Scientist: The target is a YCII-related domain-containing protein from Actinomycetes, possibly just one domain of it: MSVGIFIHWKFKVVSDDELFKHADLLTEALLEQERCTPEVKDSAVSADRGGAVVEIELSVEAASEDEALAVGQSAVRAALHASGWGTPQWPTHNEMRSLLPTDLETTPLGHP

The starting nanobody is: QVQLQESGGGLVQAGGSLRLSCAASGRTLSRLFIGWFRQAPGTEREFVAAIRWRSGNTYYADSVKGRFTISIDKAKNTVYLQMNSLKPEDTAVYYCAASRFYSTDDGYAYWGQGTQVTVSS

Backbone model:
Amino acid sequence: MSVGIFIHWKFKVVSDDELFKHADLLTEALLEQERCTPEVKDSAVSADRGGAVVEIELSVEAASEDEALAVGQSAVRAALHASGWGTPQWPTHNEMRSLLPTDLETTPLGHP
Amino acid sequence: QVQLQESGGGLVQAGGSLRLSCAASGRTLSRLFIGWFRQAPGTEREFVAAIRWRSGNTYYADSVKGRFTISIDKAKNTVYLQMNSLKPEDTAVYYCAASRFYSTDDGYAYWGQGTQVTVSS
Repeated sequence: MSVGIFIHWKFKVVSDDELFKHADLLTEALLEQERCTPEVKDSAVSADRGGAVVEIELSVEAASEDEALAVGQSAVRAALHASGWGTPQWPTHNEMRSLLPTDLETTPLGHP
Repeated sequence: QVQLQESGGGLVQAGGSLRLSCAASGRTLSRLFIGWFRQAPGTEREFVAAIRWRSGNTYYADSVKGRFTISIDKAKNTVYLQMNSLKPEDTAVYYCAASRFYSTDDGYAYWGQGTQVTVSS
């Protein structure tokens, strides 16, 4: 049995002239995660310069909720690294494992 | 590259309705958020609404929620902004914009030329 989980993650970031460049690179990196890891789907990025916030959302299909969370967190961390974001405001790998997404939804896969 | 062309602006009485169109062309449209911003004379451009091409998820500024509806016709590569219950405060040049990420900031990568909407009292 497979579980589809929607993951939403919100970050405080350094808002500077490069914020939107990094948001664009993050979007590309998440699309690469979707290509390399088919369980990861429907990624999206939002960026708010005034609030100094970036949000990431994606869906993961896996055998369990725990596996889906692990896959999703790994994908987000990989995308953050690939997009060049390694600032003090961005969580480390260990911090990401200890933080829950702001939203987590379990979506059953369709079946008769 | 993405090209955007607005149409449908005009003069309308308060309480009336207009539908704006944004015809999009280019590569990888499915990866875009398409949105509307507006600018009245002497003000900064402000976010109105956006839609994610892939999912159809919609986003609205508080000032237009319940009155404006954004939608997409993927077959025509066109995004619509249905504006109902128009107020004089909605008078502005409306711009279609596109970006690979969502934002209410006007830092989108692609912009149309704008279409004037005038709401008379």

Colleague: All the structures and changes in binding discussed here are computed, not measured.

Scientist: Numbering straight along each chain, what do the nanobody mutations Arg31→Ser and Ser103→Asn do?

Colleague: They are predicted to be severely damaging, with no reliable bound structure. In the starting design, Arg31 in CDR1 rests against the target's Leu31, and Ser103 in CDR3 hydrogen-bonds to the backbone of target Ala47. Serine may be too short to reach the leucine. The start remains the incumbent.

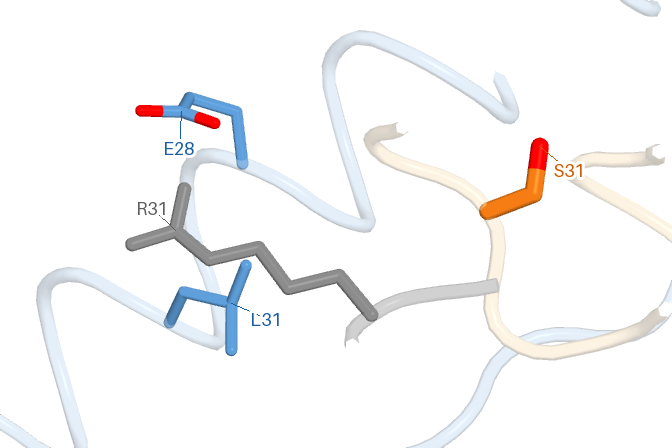
Arg31→Ser overlaid on the earlier pose near Glu28 and Leu31, with the old side chain gray, the new one orange and target residues blue. The close-ups each come from a single predicted structure, whose polar contacts are dashed; some don't hold up in repeat predictions, and the text doesn't count them.

Scientist: What about Phe33→Gly with Tyr102→Phe?

Colleague: That pair is predicted to be very damaging, and its placement is uncertain. The incumbent's Phe33 grazes target Ala44 and Val45, while Tyr102 pairs backbone to backbone with Val45 and Ala47 on a target strand. Phenylalanine could keep that pairing, so I suspect the glycine, which may loosen CDR1.

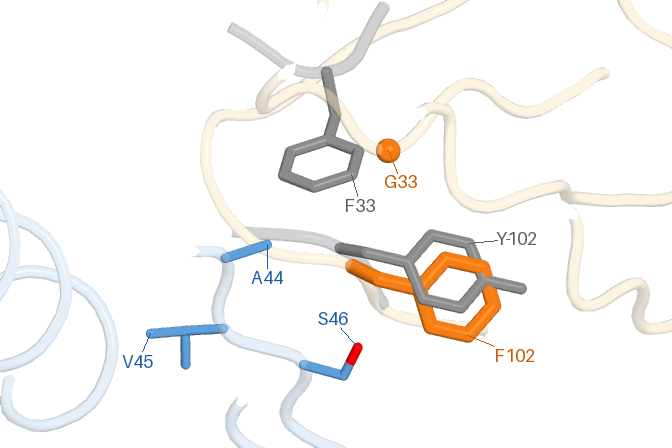
Tyr102→Phe and Phe33→Gly by target Ala44, Val45 and Ser46.

Scientist: And Phe101→Ala with Tyr102→His?

Colleague: This variant is also predicted to be highly damaging, leaving no trustworthy model. Phe101 lies between the target's helix, at Phe20, Ala23 and Asp24, and its strand, at Val45 and Ala47. Alanine may underfill that largely nonpolar space.

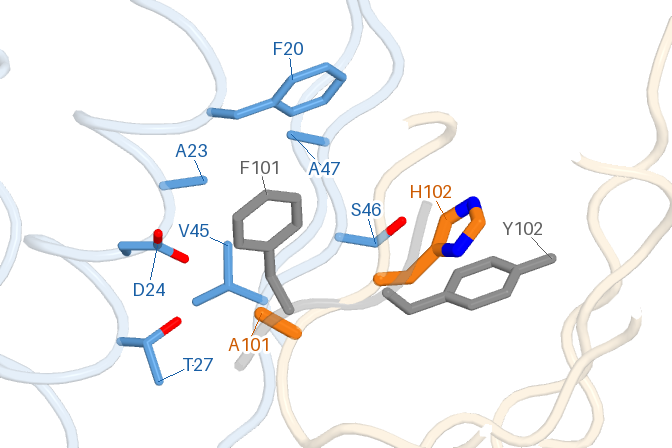
Phe101→Ala and Tyr102→His near target Phe20, Ala23 and Val45.

Scientist: Suppose we combine Tyr59→Arg, Arg100→Ser, Asp105→Tyr and Gly107→Leu.

Colleague: The set is predicted to be strongly damaging, with no settled position on the target. Serine cannot reproduce Arg100's salt bridges to target Asp24 and Glu28. Asp105 and Gly107 sit by target Phe20, where bulk might interfere, while Tyr59 has no lasting contact to lose.

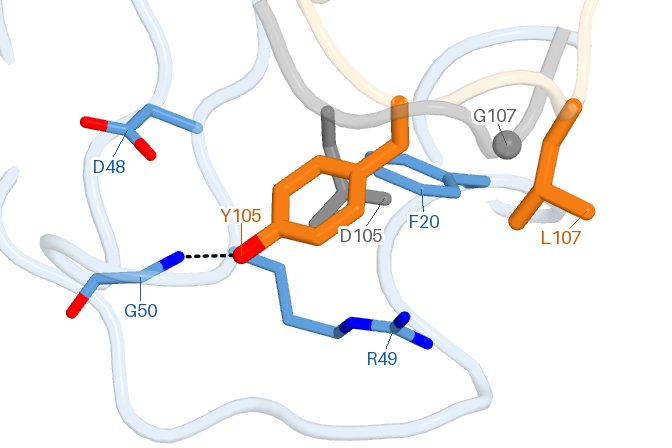
Asp105→Tyr and Gly107→Leu near target Phe20, Asp48 and Arg49.

Scientist: How do Phe33→Leu, Tyr102→Leu, Thr104→Ile and Gly107→Asp fare?

Colleague: Together they are predicted to be very damaging, and no clear complex emerges. Apart from Tyr102, these residues only brush the target, Thr104 at Ala47, so the old contacts explain little.

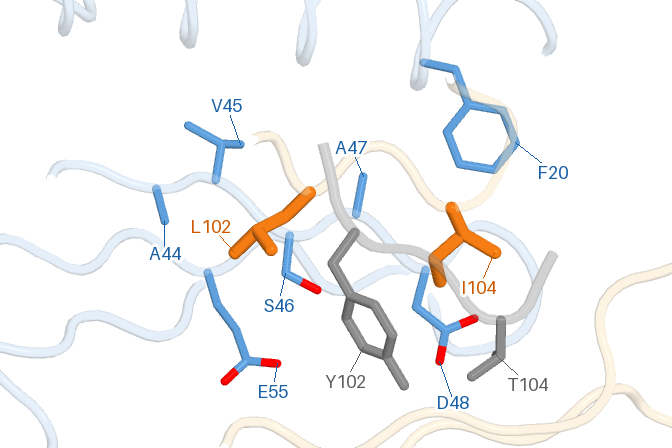
Tyr102→Leu and Thr104→Ile along target Val45 to Asp48.

Scientist: Take Phe101→Val, Tyr102→Asn, Asp105→Tyr and Ala109→Asp.

Colleague: That combination is predicted to be severely damaging. It alters CDR3's contacts with both helix and strand, and adds a charge at 109, which has no stable target contact. Without a dependable structure, I can't apportion blame.

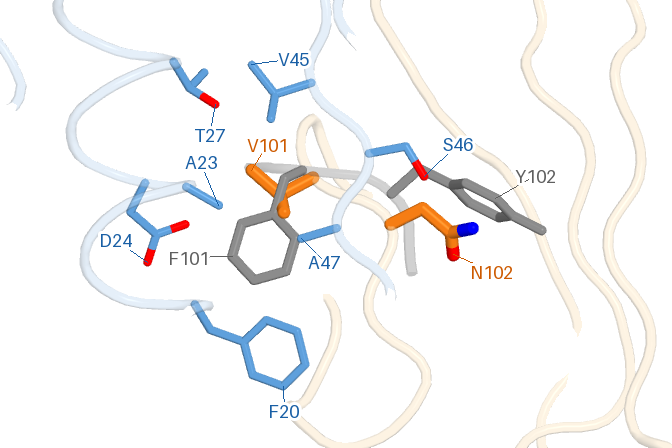
Phe101→Val and Tyr102→Asn near target Ala23, Val45 and Ser46.

Scientist: What happens with Arg31→Lys, Tyr102→Thr, Asp105→Tyr and Gly107→Glu?

Colleague: They are predicted to be highly damaging, and the binding mode is unresolved. Lysine keeps the charge at 31, but the replacements at 105 and 107 add bulk near target Phe20. Every variant so far with Tyr105 has fared badly, though always alongside other mutations.

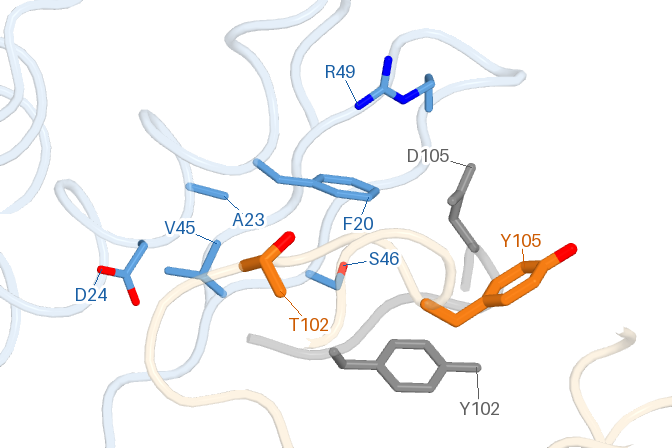
Tyr102→Thr and Asp105→Tyr overlaid on the earlier pose near target Phe20 and Ser46.

Scientist: And Arg52→Ile, Phe101→Met, Asp105→Met and Gly107→Val?

Colleague: This more hydrophobic variant is predicted to be strongly damaging, without a convincing fit. Arg52 in CDR2 hydrogen-bonds to the backbone of target loop residues Asp42 and Ser43 and leans on Ala44. Isoleucine's side chain cannot donate those bonds.

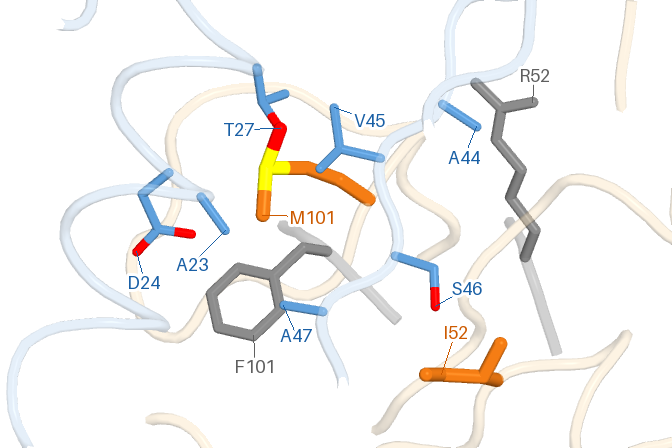
Phe101→Met and Arg52→Ile near target Ala23, Ala44 and Val45.

Scientist: How about Arg54→Thr, Phe101→Tyr, Thr104→Trp and Asp105→Pro?

Colleague: Those are predicted to be very damaging, with no credible arrangement of the partners. Threonine gives up Arg54's salt bridges with target Glu34 and Asp42. Tyrosine also brings a hydroxyl to a mostly nonpolar spot, and proline may distort CDR3.

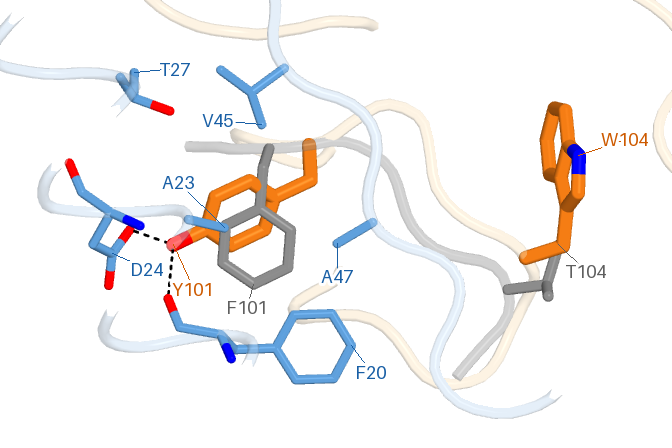
Phe101→Tyr and Thr104→Trp near target Phe20, Ala23 and Ala47.

Scientist: Consider Phe33→Gln, Arg54→Gln, Phe101→His and Tyr102→Trp.

Colleague: The group is predicted to be severely damaging, and the model is unreliable. Polar side chains replace the phenylalanines facing target Val45, which plausibly suits that residue poorly. The start is still the incumbent.

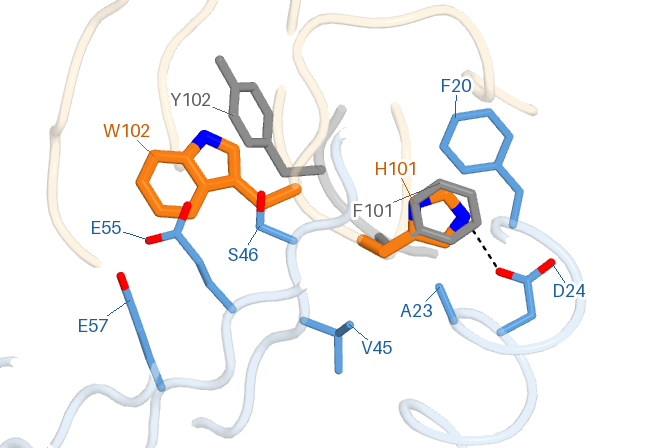
Phe101→His and Tyr102→Trp near target Phe20, Val45 and Ser46.

Scientist: What does Asn57→Arg with Asp105→Gly give?

Colleague: It is predicted to be damaging. Nanobody Asn57 has no steady partner, whereas Arg57 packs against target Phe6 and forms a salt bridge with target Glu57. But Gly105 loses the contact with target Phe20, and Arg52 loses its backbone bond to target Asp42. Those losses may outweigh the gain, and the incumbent stays.

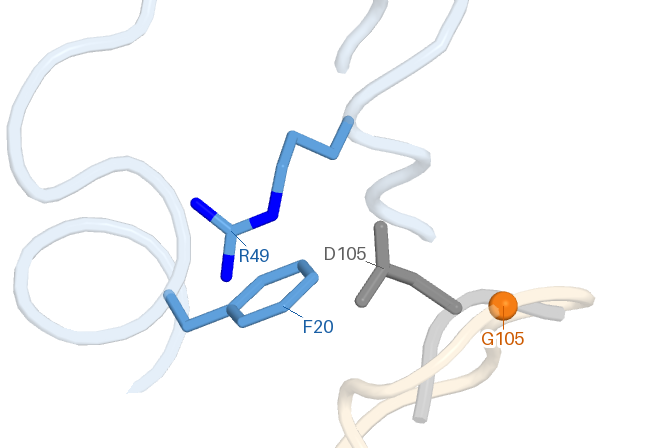
Asp105→Gly beside target Phe20 and Arg49.

Scientist: And Asn57→Arg with Ser103→Thr?

Colleague: This pairing is predicted to be advantageous, and becomes the incumbent. Arg57 again reaches target Glu57, while Thr103 keeps serine's hydrogen bond to the target's Ala47 backbone. The added salt bridge, with Asp105 intact, is a plausible reason, though neither mutation appears alone.

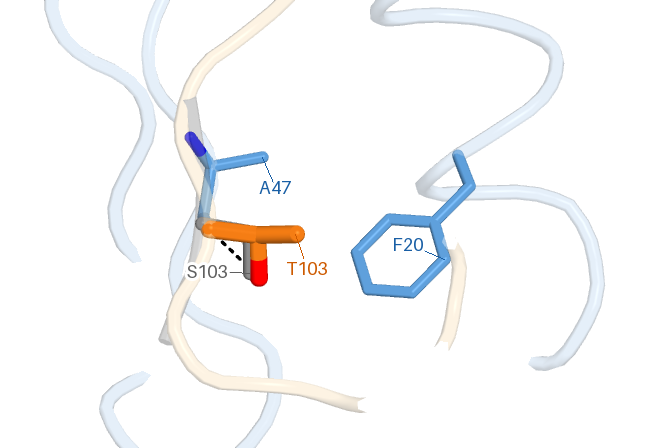
Ser103→Thr beside target Phe20 and Ala47.

Scientist: From there, what about Arg31→Tyr and Thr104→Tyr?

Colleague: They are predicted to be highly damaging. Tyr31 still touches target Leu31 but lacks the salt bridge that the incumbent's Arg31 makes with Glu28. Tyr104 gains packing on target Asp48, yet the nanobody shifts, and Arg52 loses its contacts with Asp42's backbone and Ala44. Those losses probably dominate.

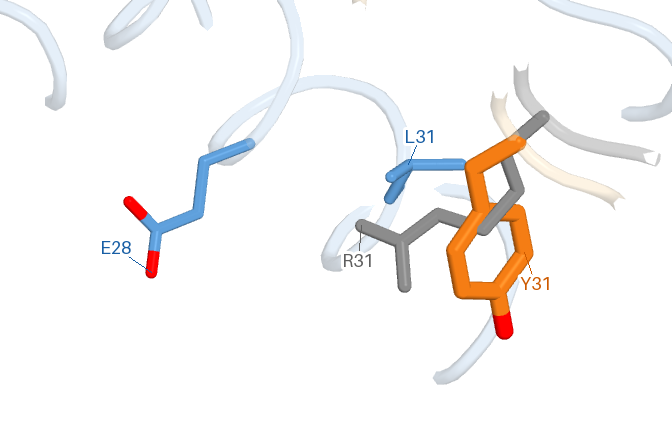
Arg31→Tyr beside target Glu28 and Leu31.

Scientist: And Phe101→Val with Thr104→Tyr?

Colleague: That too is predicted to be very damaging, with no dependable complex. Valine offers less surface to the target's helix and strand, and tyrosine enlarges a residue that has no steady contact. The incumbent's contacts alone don't settle the cause.

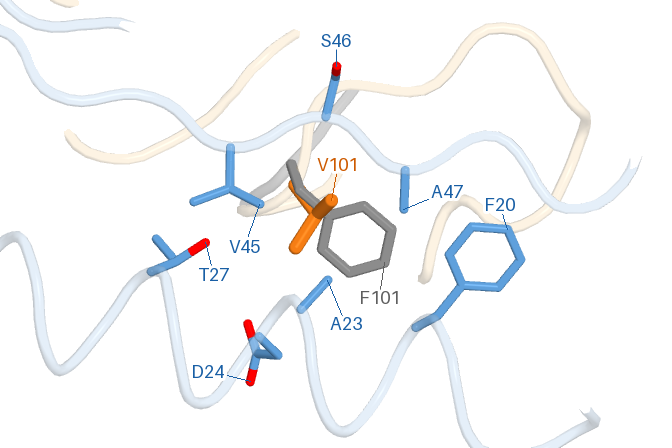
Phe101→Val near target Phe20, Ala23 and Val45.

Scientist: What do Arg100→His and Tyr102→Leu do?

Colleague: They are predicted to be tolerated, about level with the incumbent, which stays. His100 only skims target Asp24 and Thr27, giving up arginine's salt bridges. Leu102 keeps the backbone pairing and the packing on target Ser46, so a ring isn't essential there. New hydrogen bonds from Thr103 and Thr104 to target Asp48, and Arg57 packing on target Phe6, may compensate.

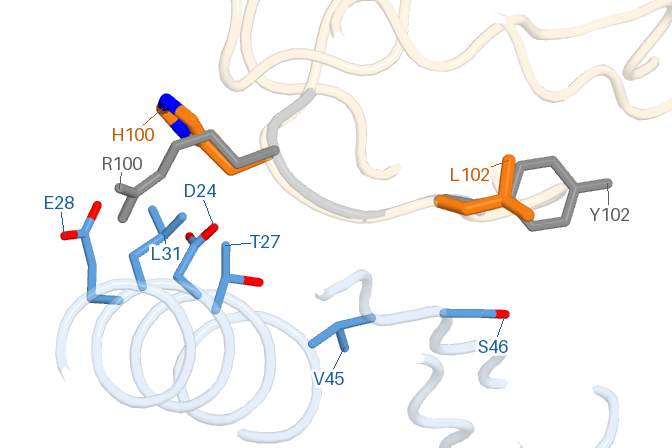
Tyr102→Leu and Arg100→His near target Asp24, Glu28 and Ser46.

Scientist: Now take Arg54→Ile, Arg100→Ala, Thr103→Trp and Asp105→Ser.

Colleague: The variant is predicted to be strongly damaging, and cannot be placed with confidence. It removes the charges paired with target Glu34, Asp24 and Glu28 all at once. Tryptophan may also be too large where Thr103 bonds to target Ala47.

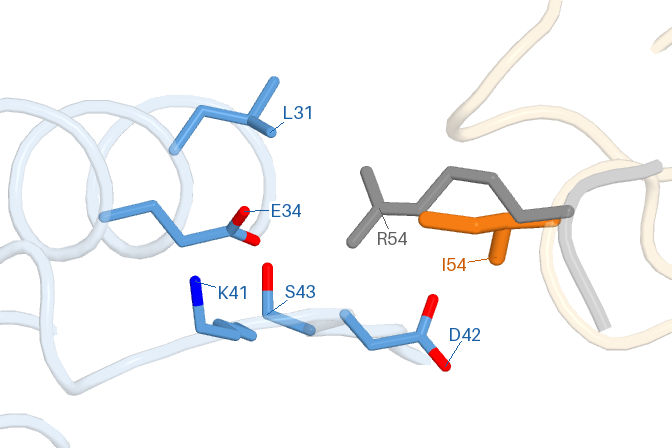
Arg54→Ile overlaid on the earlier pose near target Glu34 and Asp42.

Scientist: What about Tyr59→Ile with Asp105→Glu?

Colleague: That pair is predicted to be damaging. Ile59 loses tyrosine's light touch on target Glu57. Glu105 retains the contacts with target Phe20 and Arg49's backbone, adding packing on Arg49 and a bond to Gly50's backbone, but like aspartate it sits near negative Asp48. These contacts don't clearly explain the decline.

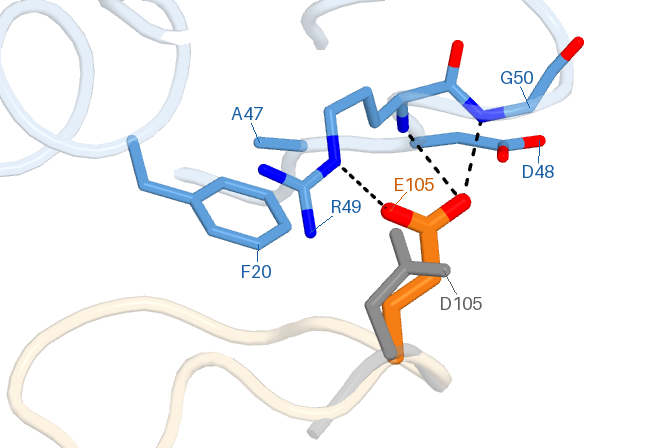
Asp105→Glu near target Phe20, Asp48, Arg49 and Gly50.

Scientist: And Arg54→Ser, Phe101→Val, Tyr102→Asn and Thr104→Tyr?

Colleague: Together they are predicted to be highly advantageous, making this the incumbent. Ser54 trades a salt bridge with target Glu34 for a hydrogen bond to Asp42, and Arg31 picks up Glu34. Val101 covers a smaller patch, target Ala23 and Val45. Asn102 keeps the backbone pairing and adds a hydrogen bond to target Ser46. Tyr104 lies across target Ser46 and Asp48, bonding to Glu55.

Elsewhere, Phe33 packs on target Val45 and Arg57 on Phe6, while Arg57 switches from target Glu57 to Glu105. Arg100 loses target Asp24, and Arg52 meets Asp42 through a salt bridge instead of its backbone. Val101 with Tyr104 fares badly without the other mutations, so they seem interdependent. Perhaps the smaller Asn102 makes room for Tyr104.

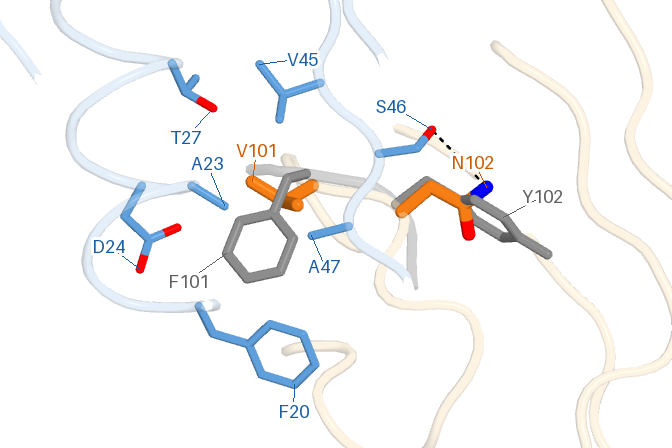
Phe101→Val and Tyr102→Asn near target Ala23, Val45, Ser46 and Ala47.

Scientist: From that design, what do Arg52→Ser, Arg57→Tyr, Arg100→Lys and Tyr104→Leu do?

Colleague: They are predicted to be severely damaging, with no reliable bound model, so the incumbent stands. Serine and tyrosine cannot keep the salt bridges to target Asp42 and Glu105, and leucine lacks a hydroxyl for Glu55. Lysine at least preserves the charge facing target Glu28.

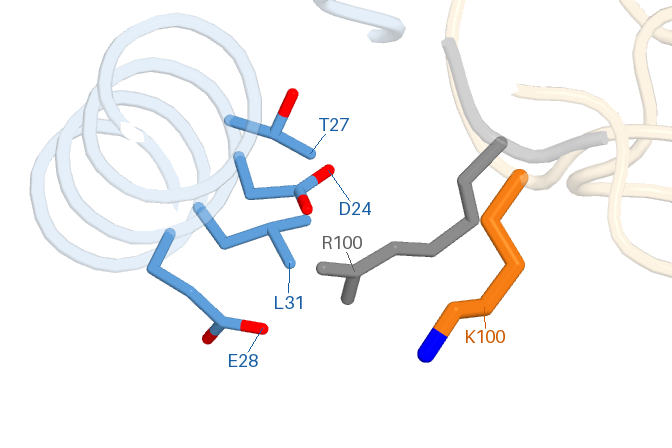
Arg100→Lys overlaid on the earlier pose near target Asp24 and Glu28.

Scientist: Which design is best overall?

Colleague: The one carrying Arg54→Ser, Asn57→Arg, Phe101→Val, Tyr102→Asn, Ser103→Thr and Thr104→Tyr. It is predicted to be far better than the start, with moderate confidence in its interface. Its sequence is: QVQLQESGGGLVQAGGSLRLSCAASGRTLSRLFIGWFRQAPGTEREFVAAIRWSSGRTYYADSVKGRFTISIDKAKNTVYLQMNSLKPEDTAVYYCAASRVNTYDDGYAYWGQGTQVTVSS

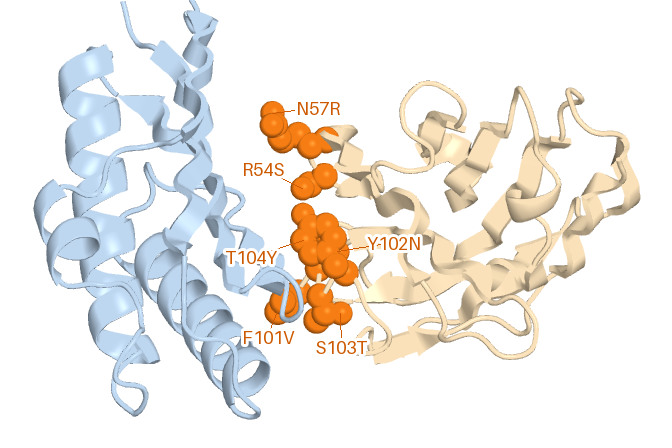
The whole final complex, with the target pale blue, the nanobody pale orange and the changed side chains as orange spheres.

Scientist: So what does this target want from a binder?

Colleague: The predictions favor a CDR3 whose residue 102 pairs backbones with target Val45 and Ala47. Tyrosine, leucine or asparagine can do that in the right setting. Beside it, they favor a nonpolar residue at 101 against target Ala23 and Val45, a small hydroxyl side chain at 103, and Asp105 against target Phe20. Val101 and Tyr104, which reaches target Glu55, are favored only in the company of Ser54 and Asn102.

Around that core, they favor Phe33 on target Ala44 and Val45, and arginines at 31, 52, 57 and 100 facing target Glu34, Asp42, Glu105 and Glu28, although histidine at 100 is tolerated alongside Leu102. They argue against stripping several positive charges at once, replacing Asp105 or enlarging Gly107, with the caution that each of those changes comes bundled with others.